# Tracing mutations in a minibinder for a Nitratidesulfovibrio protein

The target is a putative lipoprotein from Nitratidesulfovibrio.

Target sequence: MRKSVLSMLAVLALSFALTGCNQPKTGSVAVVNTARIYQESEAGKAGVKHLESLHNDMQAQLNKMQAELQKNPGEETSRKFQQLYADLQQRMGAEQQQVITVLNENLQRVLDAYREQKGLDLIVANEGVLSVNARADVTADIVAELNKTQITFKPIEAEAPKAEPAKEEAAKVEADKAAPAANATAKQ

Starting binder: QPLRFLIELAEIINKSLEEYVQDLLAFIRSGGSGGSESEARRIKRRNQRQFQRDVRRLRRESRR

Co-folded model of the target and the binder:
Amino acid sequence: MRKSVLSMLAVLALSFALTGCNQPKTGSVAVVNTARIYQESEAGKAGVKHLESLHNDMQAQLNKMQAELQKNPGEETSRKFQQLYADLQQRMGAEQQQVITVLNENLQRVLDAYREQKGLDLIVANEGVLSVNARADVTADIVAELNKTQITFKPIEAEAPKAEPAKEEAAKVEADKAAPAANATAKQ
Amino acid sequence: QPLRFLIELAEIINKSLEEYVQDLLAFIRSGGSGGSESEARRIKRRNQRQFQRDVRRLRRESRR
């Protein structure tokens, strides 16, 4: 009798504790500001810094070649200048594609994990949202989650593909023309 | 649209490099040989200032 009463009180106390844990609402929606994520996250800052550093380095290369063209005007030096610029454009496109791809993949992974962990149905970009409760903005949470992953960017020239493709050249003959520099524009 | 900030930054960078090349070529065509190292430096500095203004503008507009 007394043990049954104690057991009933223990079960009842457990039920009250469980009742205090309200279940989340199905269909919850959150919003993010992706531009803020890239400006505020360590990964986003690293990507921006990498591209800005590359811009400065390419300006220095162009300045050096301009000085040479000024000293030795002529068709050969002019071709070298134009070739340098063409090479820098192609490299900048490849570097931009790499930064965009890496950041987008990591952001998507973080967004998917956050949505599942919080029981959300949808996370949407805040662009075009006309009315939303401030509690639905999870931008700061996403920045914090993204900061748990250390992401660094290395210059692509250290991985020059010309030294590597000699092993697999037969399989890629026509693929070299499909350089994906312009593919970074996701028009969605 | 999640990539818009990065894409617009890339466009600013590409535009800045193109403008710099055009300014250097125009300077060379105008006979900027000899003692005009200060003009080449001025061209570089102007381009860098414009680039920084464009990036700051992107950052401000994107925070909204």

Every structure and outcome below is a computed prediction, and none has been checked by experiment.

## 1. L3Q+Q48N

Predicted affinity with L3Q+Q48N improves on the parent, here the starting binder. In the binder's N-terminal loop, Q3 lies against target I100 and N104 as leucine did, and its amide may suit this partly polar spot. On helix 2, the shorter N48 keeps the hydrogen bond to target Q59, which binder K44 now also touches. Neither mutation can be credited alone, and both carry forward into the new parent.

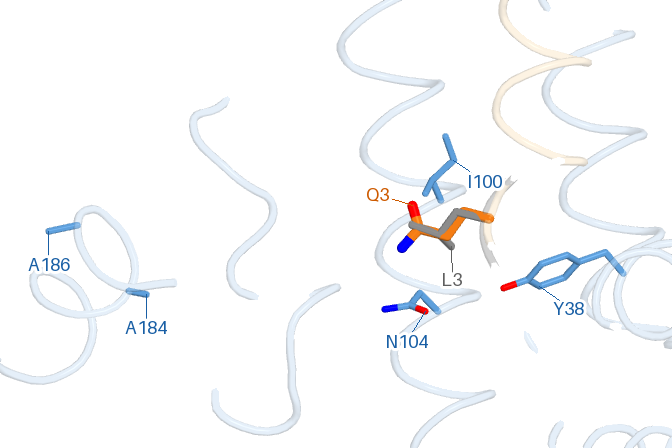
L3Q, with the old side chain in gray, the new in orange, and target residues including Y38, I100 and N104 in blue. Dashes in these pictures mark polar contacts in a single prediction; a bond that most other predictions lack is treated as absent in the text.

## 2. I13N+Y20Q

Against the parent, the I13N+Y20Q candidate is predicted to bind far more weakly. On the parent's helix 1, I13 nestles among target L51, H55 and M92, while Y20 meets target Q59 and L62 and hydrogen-bonds to N63. The candidate cannot be placed reliably on the target. Smaller, polar side chains probably give up hydrophobic packing, though the two effects cannot be separated.

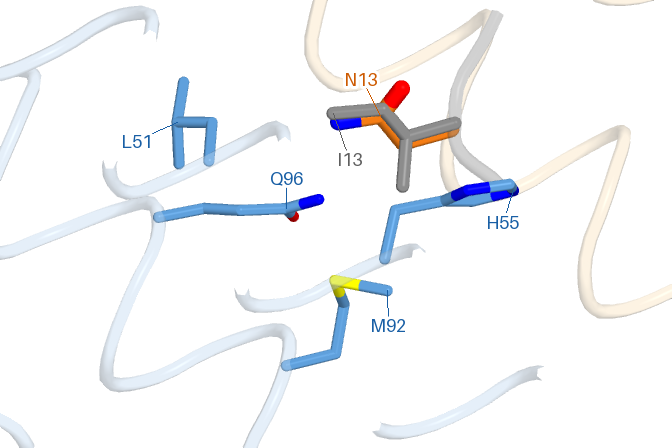
I13N with target L51, H55, M92 and Q96.

## 3. A10Y

Here A10Y is examined, and modelled binding is greatly diminished. Binder A10 sits against target Q96. Tyrosine also reaches target M92 and G93, but hydrogen bonds from binder N14 to target Q96 and from binder S36 to target Q70 disappear. The ring may be too bulky to let the helix sit as before.

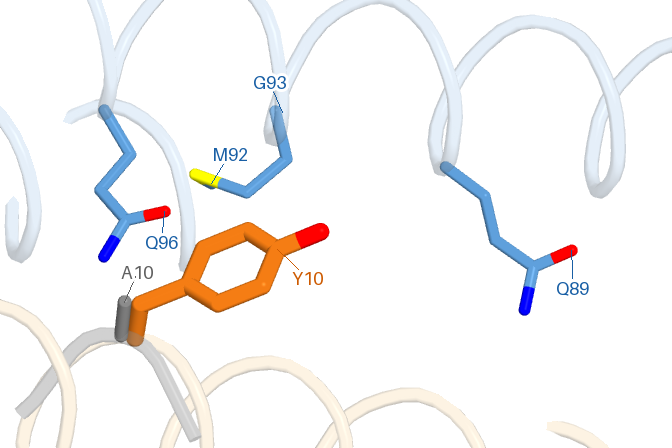
A10Y with target Q89, M92, G93 and Q96.

## 4. K44L

Predicted affinity with K44L shows little departure from the parent. Leucine rests against target Q59 as lysine did, suggesting that this contact needs no positive charge. Binder Y20 loses its hydrogen bond to target N63 at no evident net cost. The parent keeps K44.

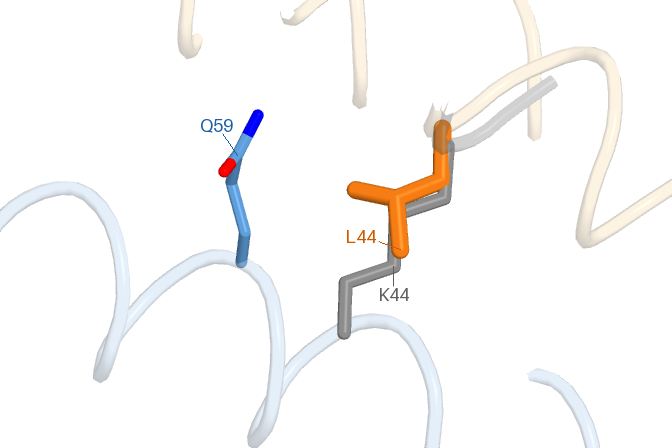
K44L with target Q59.

## 5. Y20T+R59M

Set beside the parent, Y20T+R59M is expected to bind much more weakly. No trustworthy bound arrangement emerges, so the new contacts are unknown. Threonine probably cannot cover target Q59 and L62 as binder Y20 does, and neutral methionine cannot reproduce the salt bridge from binder R59 to target E52. Either loss could contribute.

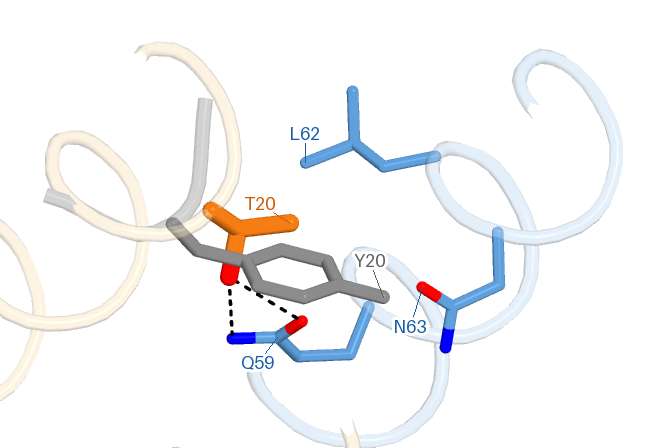
Y20T with target Q59, L62 and N63.

## 6. R4A+L6F

This candidate carries R4A+L6F, which sharply diminishes computed binding. Alanine removes the salt bridge from binder R4 to target E127. Binder L6 fits against target Y38, I100 and L103; phenylalanine additionally reaches target G44, G47, V48 and V99, and the binder shifts. Touching more residues need not mean fitting better: the ring may overfill the site, although the lost charge could also be responsible.

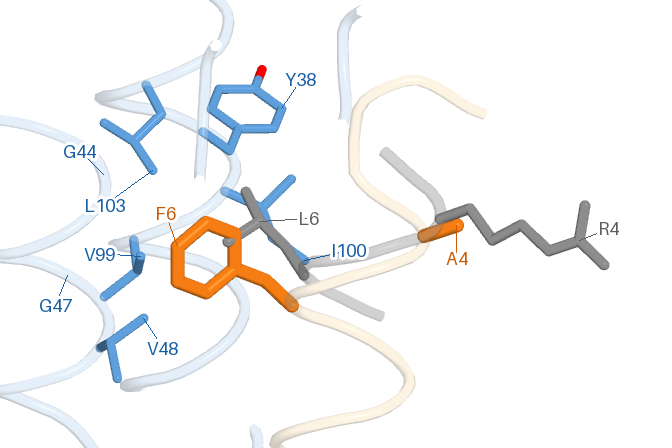
R4A+L6F with target residues including Y38, V48, I100 and L103.

## 7. L25H

Predicted affinity with L25H declines steeply from the parent. Binder L25 leans on target F81, a natural hydrophobic pairing. With histidine, the binder docks differently, and H25 instead meets target V48 and hydrogen-bonds to target E52. The leucine therefore seems to help hold helix 1 in place, a job the more polar ring does poorly.

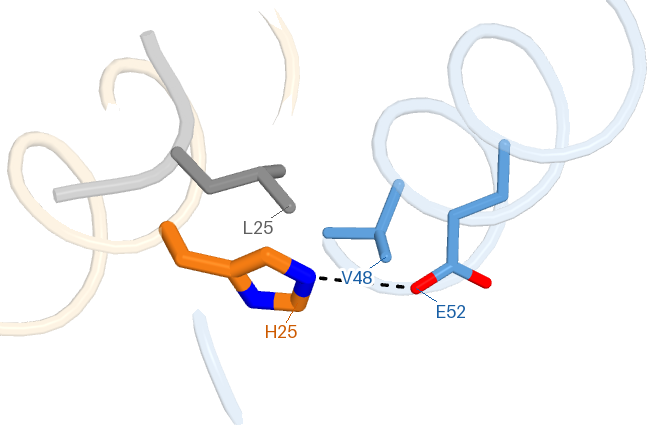
L25H with target V48 and E52, the parent overlaid on the new pose.

## 8. R4K+E18Y

Compared with the parent, R4K+E18Y is predicted to bind more weakly. Lysine keeps the positive charge but only grazes target E127, where arginine made a salt bridge. Binder position 18 hardly reaches target Y85 with either side chain. Arginine's longer reach and forked tip may matter, but this pair does not isolate that effect.

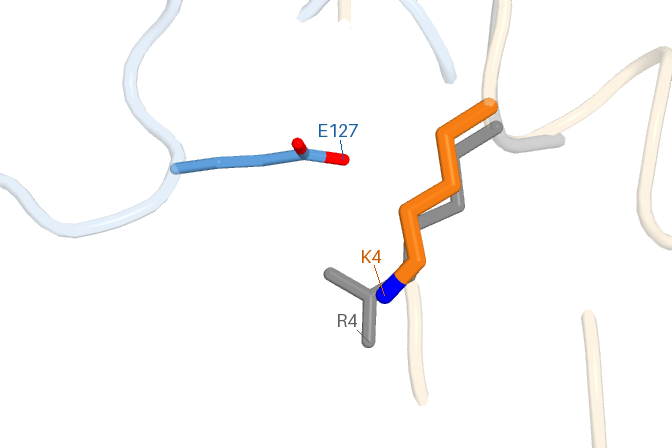
R4K with target E127.

## 9. P2E+L25H

Here the mutations are P2E+L25H, and modelled binding is greatly reduced. The binder adopts a different pose, with H25 again at target V48 and E52, away from F81. The backbone of binder P2 hydrogen-bonds to target T34 in the parent, whereas E2 merely brushes target T77. L25H alone behaves similarly, so little can be concluded about P2E.

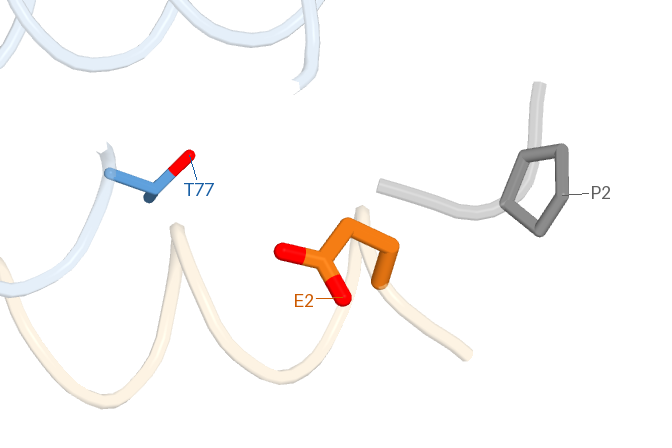
P2E with target T77, the parent overlaid on the new pose.

## 10. F5N+R59A

Predicted affinity with F5N+R59A falls far below the parent's. Binder F5 spreads across target A35, Y38, Q39 and V48, and binder R59 touches target Q39 and pairs with E52. The candidate's placement is too uncertain to read contacts from. Losing an aromatic face and a charge together plausibly explains the drop.

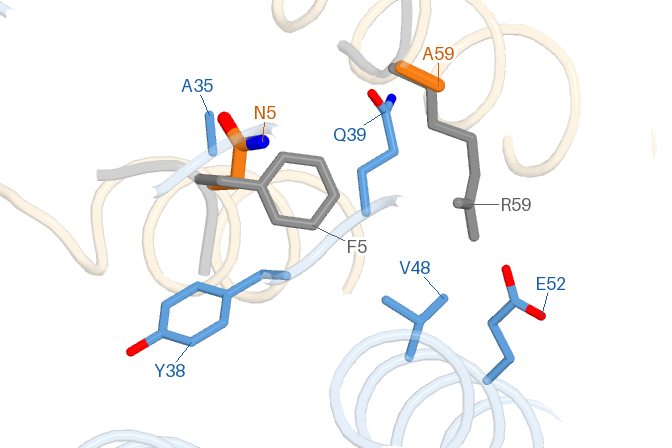
F5N+R59A with target A35, Y38, Q39, V48 and E52.

## 11. K44Q

Relative to the parent, K44Q is expected to bind more weakly. Lysine lies against target Q59, while glutamine only skims target Q59 and N63, and binder R59 loses its salt bridge to target E52. Since leucine is tolerated here, hydrocarbon surface probably matters more than charge.

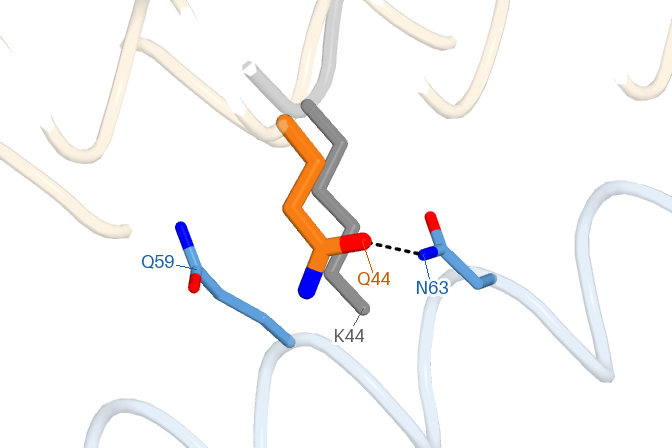
K44Q with target Q59 and N63.

## 12. V21L

Here V21L is examined, and computed binding is strongly diminished. Binder V21 fits among target L62, F81 and Y85. Leucine keeps the aromatic neighbors but loses target L62, and binder S36 no longer hydrogen-bonds to target Q70. Both side chains are hydrophobic, so the site appears to prefer valine's compact shape.

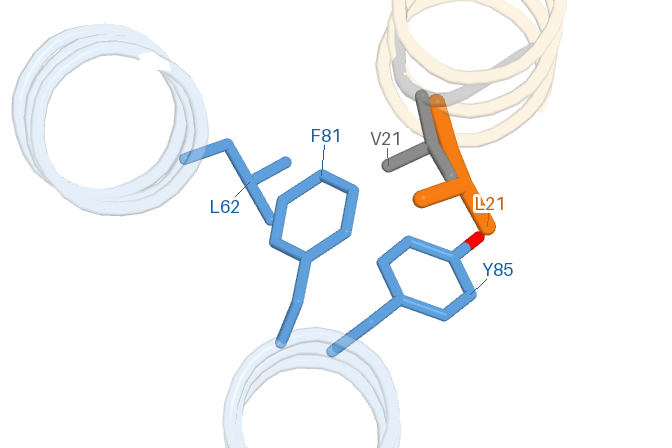
V21L with target L62, F81 and Y85.

## 13. F5E

Predicted affinity with F5E shows a large decline from the parent. Phenylalanine's broad packing gives way to glancing contact with target A35 and Y38. The binder shifts, losing hydrogen bonds to target Q96 and Q70 and the salt bridge to target E52. A carboxylate is costly to strip of water and probably a poor match for this largely nonpolar patch.

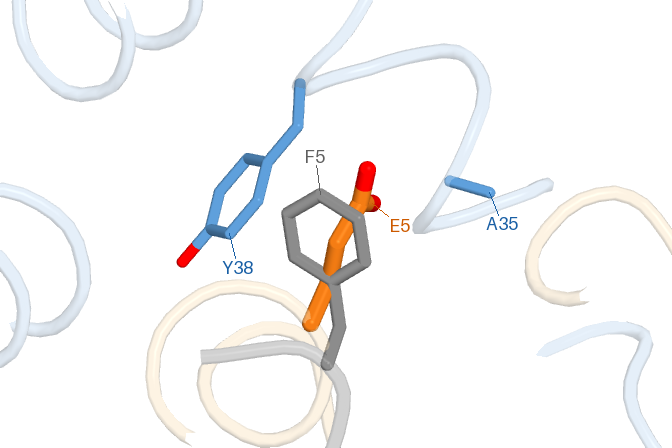
F5E with target A35 and Y38, the parent overlaid on the new pose.

## 14. N47L

Against the parent, N47L is predicted to bind far more weakly. Binder N47 hydrogen-bonds to target Q59, whereas leucine has no polar side-chain group and finds no lasting contact. The bond from binder Y20 to target N63 also goes, but K44L loses it harmlessly, making the N47 bond the likelier cause.

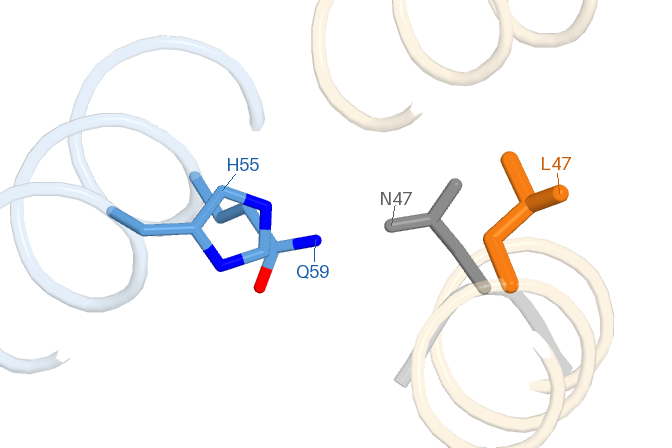
N47L with target H55 and Q59.

## 15. F51Y

This candidate carries F51Y, which enhances modelled binding. Binder F51 rests on target H55, while tyrosine lies against target E52 and hydrogen-bonds to it. A hydroxyl is a good donor to a carboxylate, which may explain the gain.

Other contacts rearrange too. Binder R59 trades its salt bridge for a hydrogen bond to target Q39, binder K44 bonds to target N56, binder L17 reaches target Y85, and binder Y20 releases target N63. F51Y carries forward into the new parent.

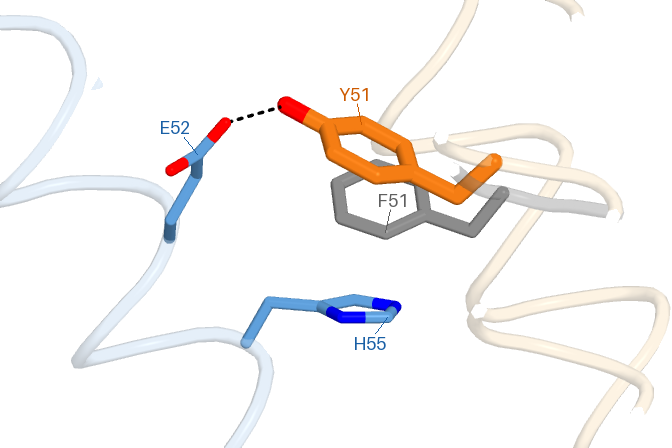
F51Y with target E52 and H55.

## 16. A10Y

Predicted affinity with A10Y declines from the parent, which now contains Y51. Binder A10 touches target Q96 and makes a backbone hydrogen bond to it. Tyrosine contacts target L51, Q96 and I100 and bonds to the backbone of the latter two, while binder K44 loses its bond to target N56. The contacts do not clearly explain the decline, though bulk may again be the problem.

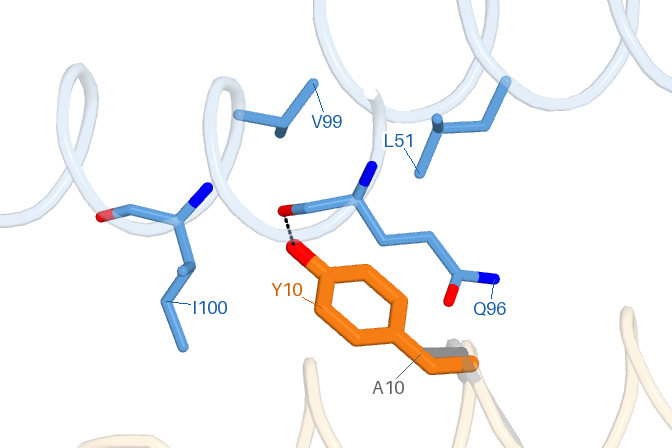
A10Y with target L51, Q96, V99 and I100.

## What the target favors

The best design is candidate 15, carrying L3Q+Q48N+F51Y. It is predicted to bind far better than the starting binder, with a confidently modelled interface.

Final binder: QPQRFLIELAEIINKSLEEYVQDLLAFIRSGGSGGSESEARRIKRRNNRQYQRDVRRLRRESRR

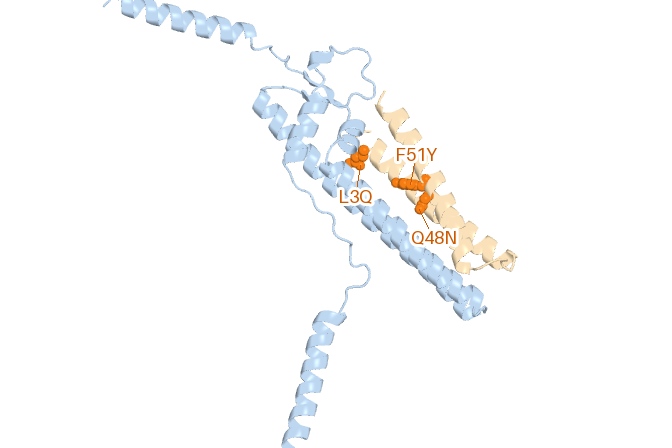
The final complex, with the target in pale blue, the binder in pale orange and the side chains of L3Q+Q48N+F51Y as orange spheres.

The predictions favor a closely fitted hydrophobic face on binder helix 1, formed by F5, L6, L9, A10, I13, L17, Y20, V21, L24, L25 and I28. Single mutations support a nonpolar ring at 5, a small residue at 10, valine at 21 and leucine at 25. Evidence for L6, I13, Y20 and the salt-bridging R4 comes only from paired mutations.

On helix 2, they favor hydrogen-bonding side chains: amides at 47 and 48 for target Q59, and tyrosine at 51 for target E52. Binder position 44 accepts lysine or leucine better than glutamine. For better predicted binding, avoid adding bulk or polarity to the core of helix 1's binding face, and avoid trading the amide at binder position 47 for a hydrocarbon.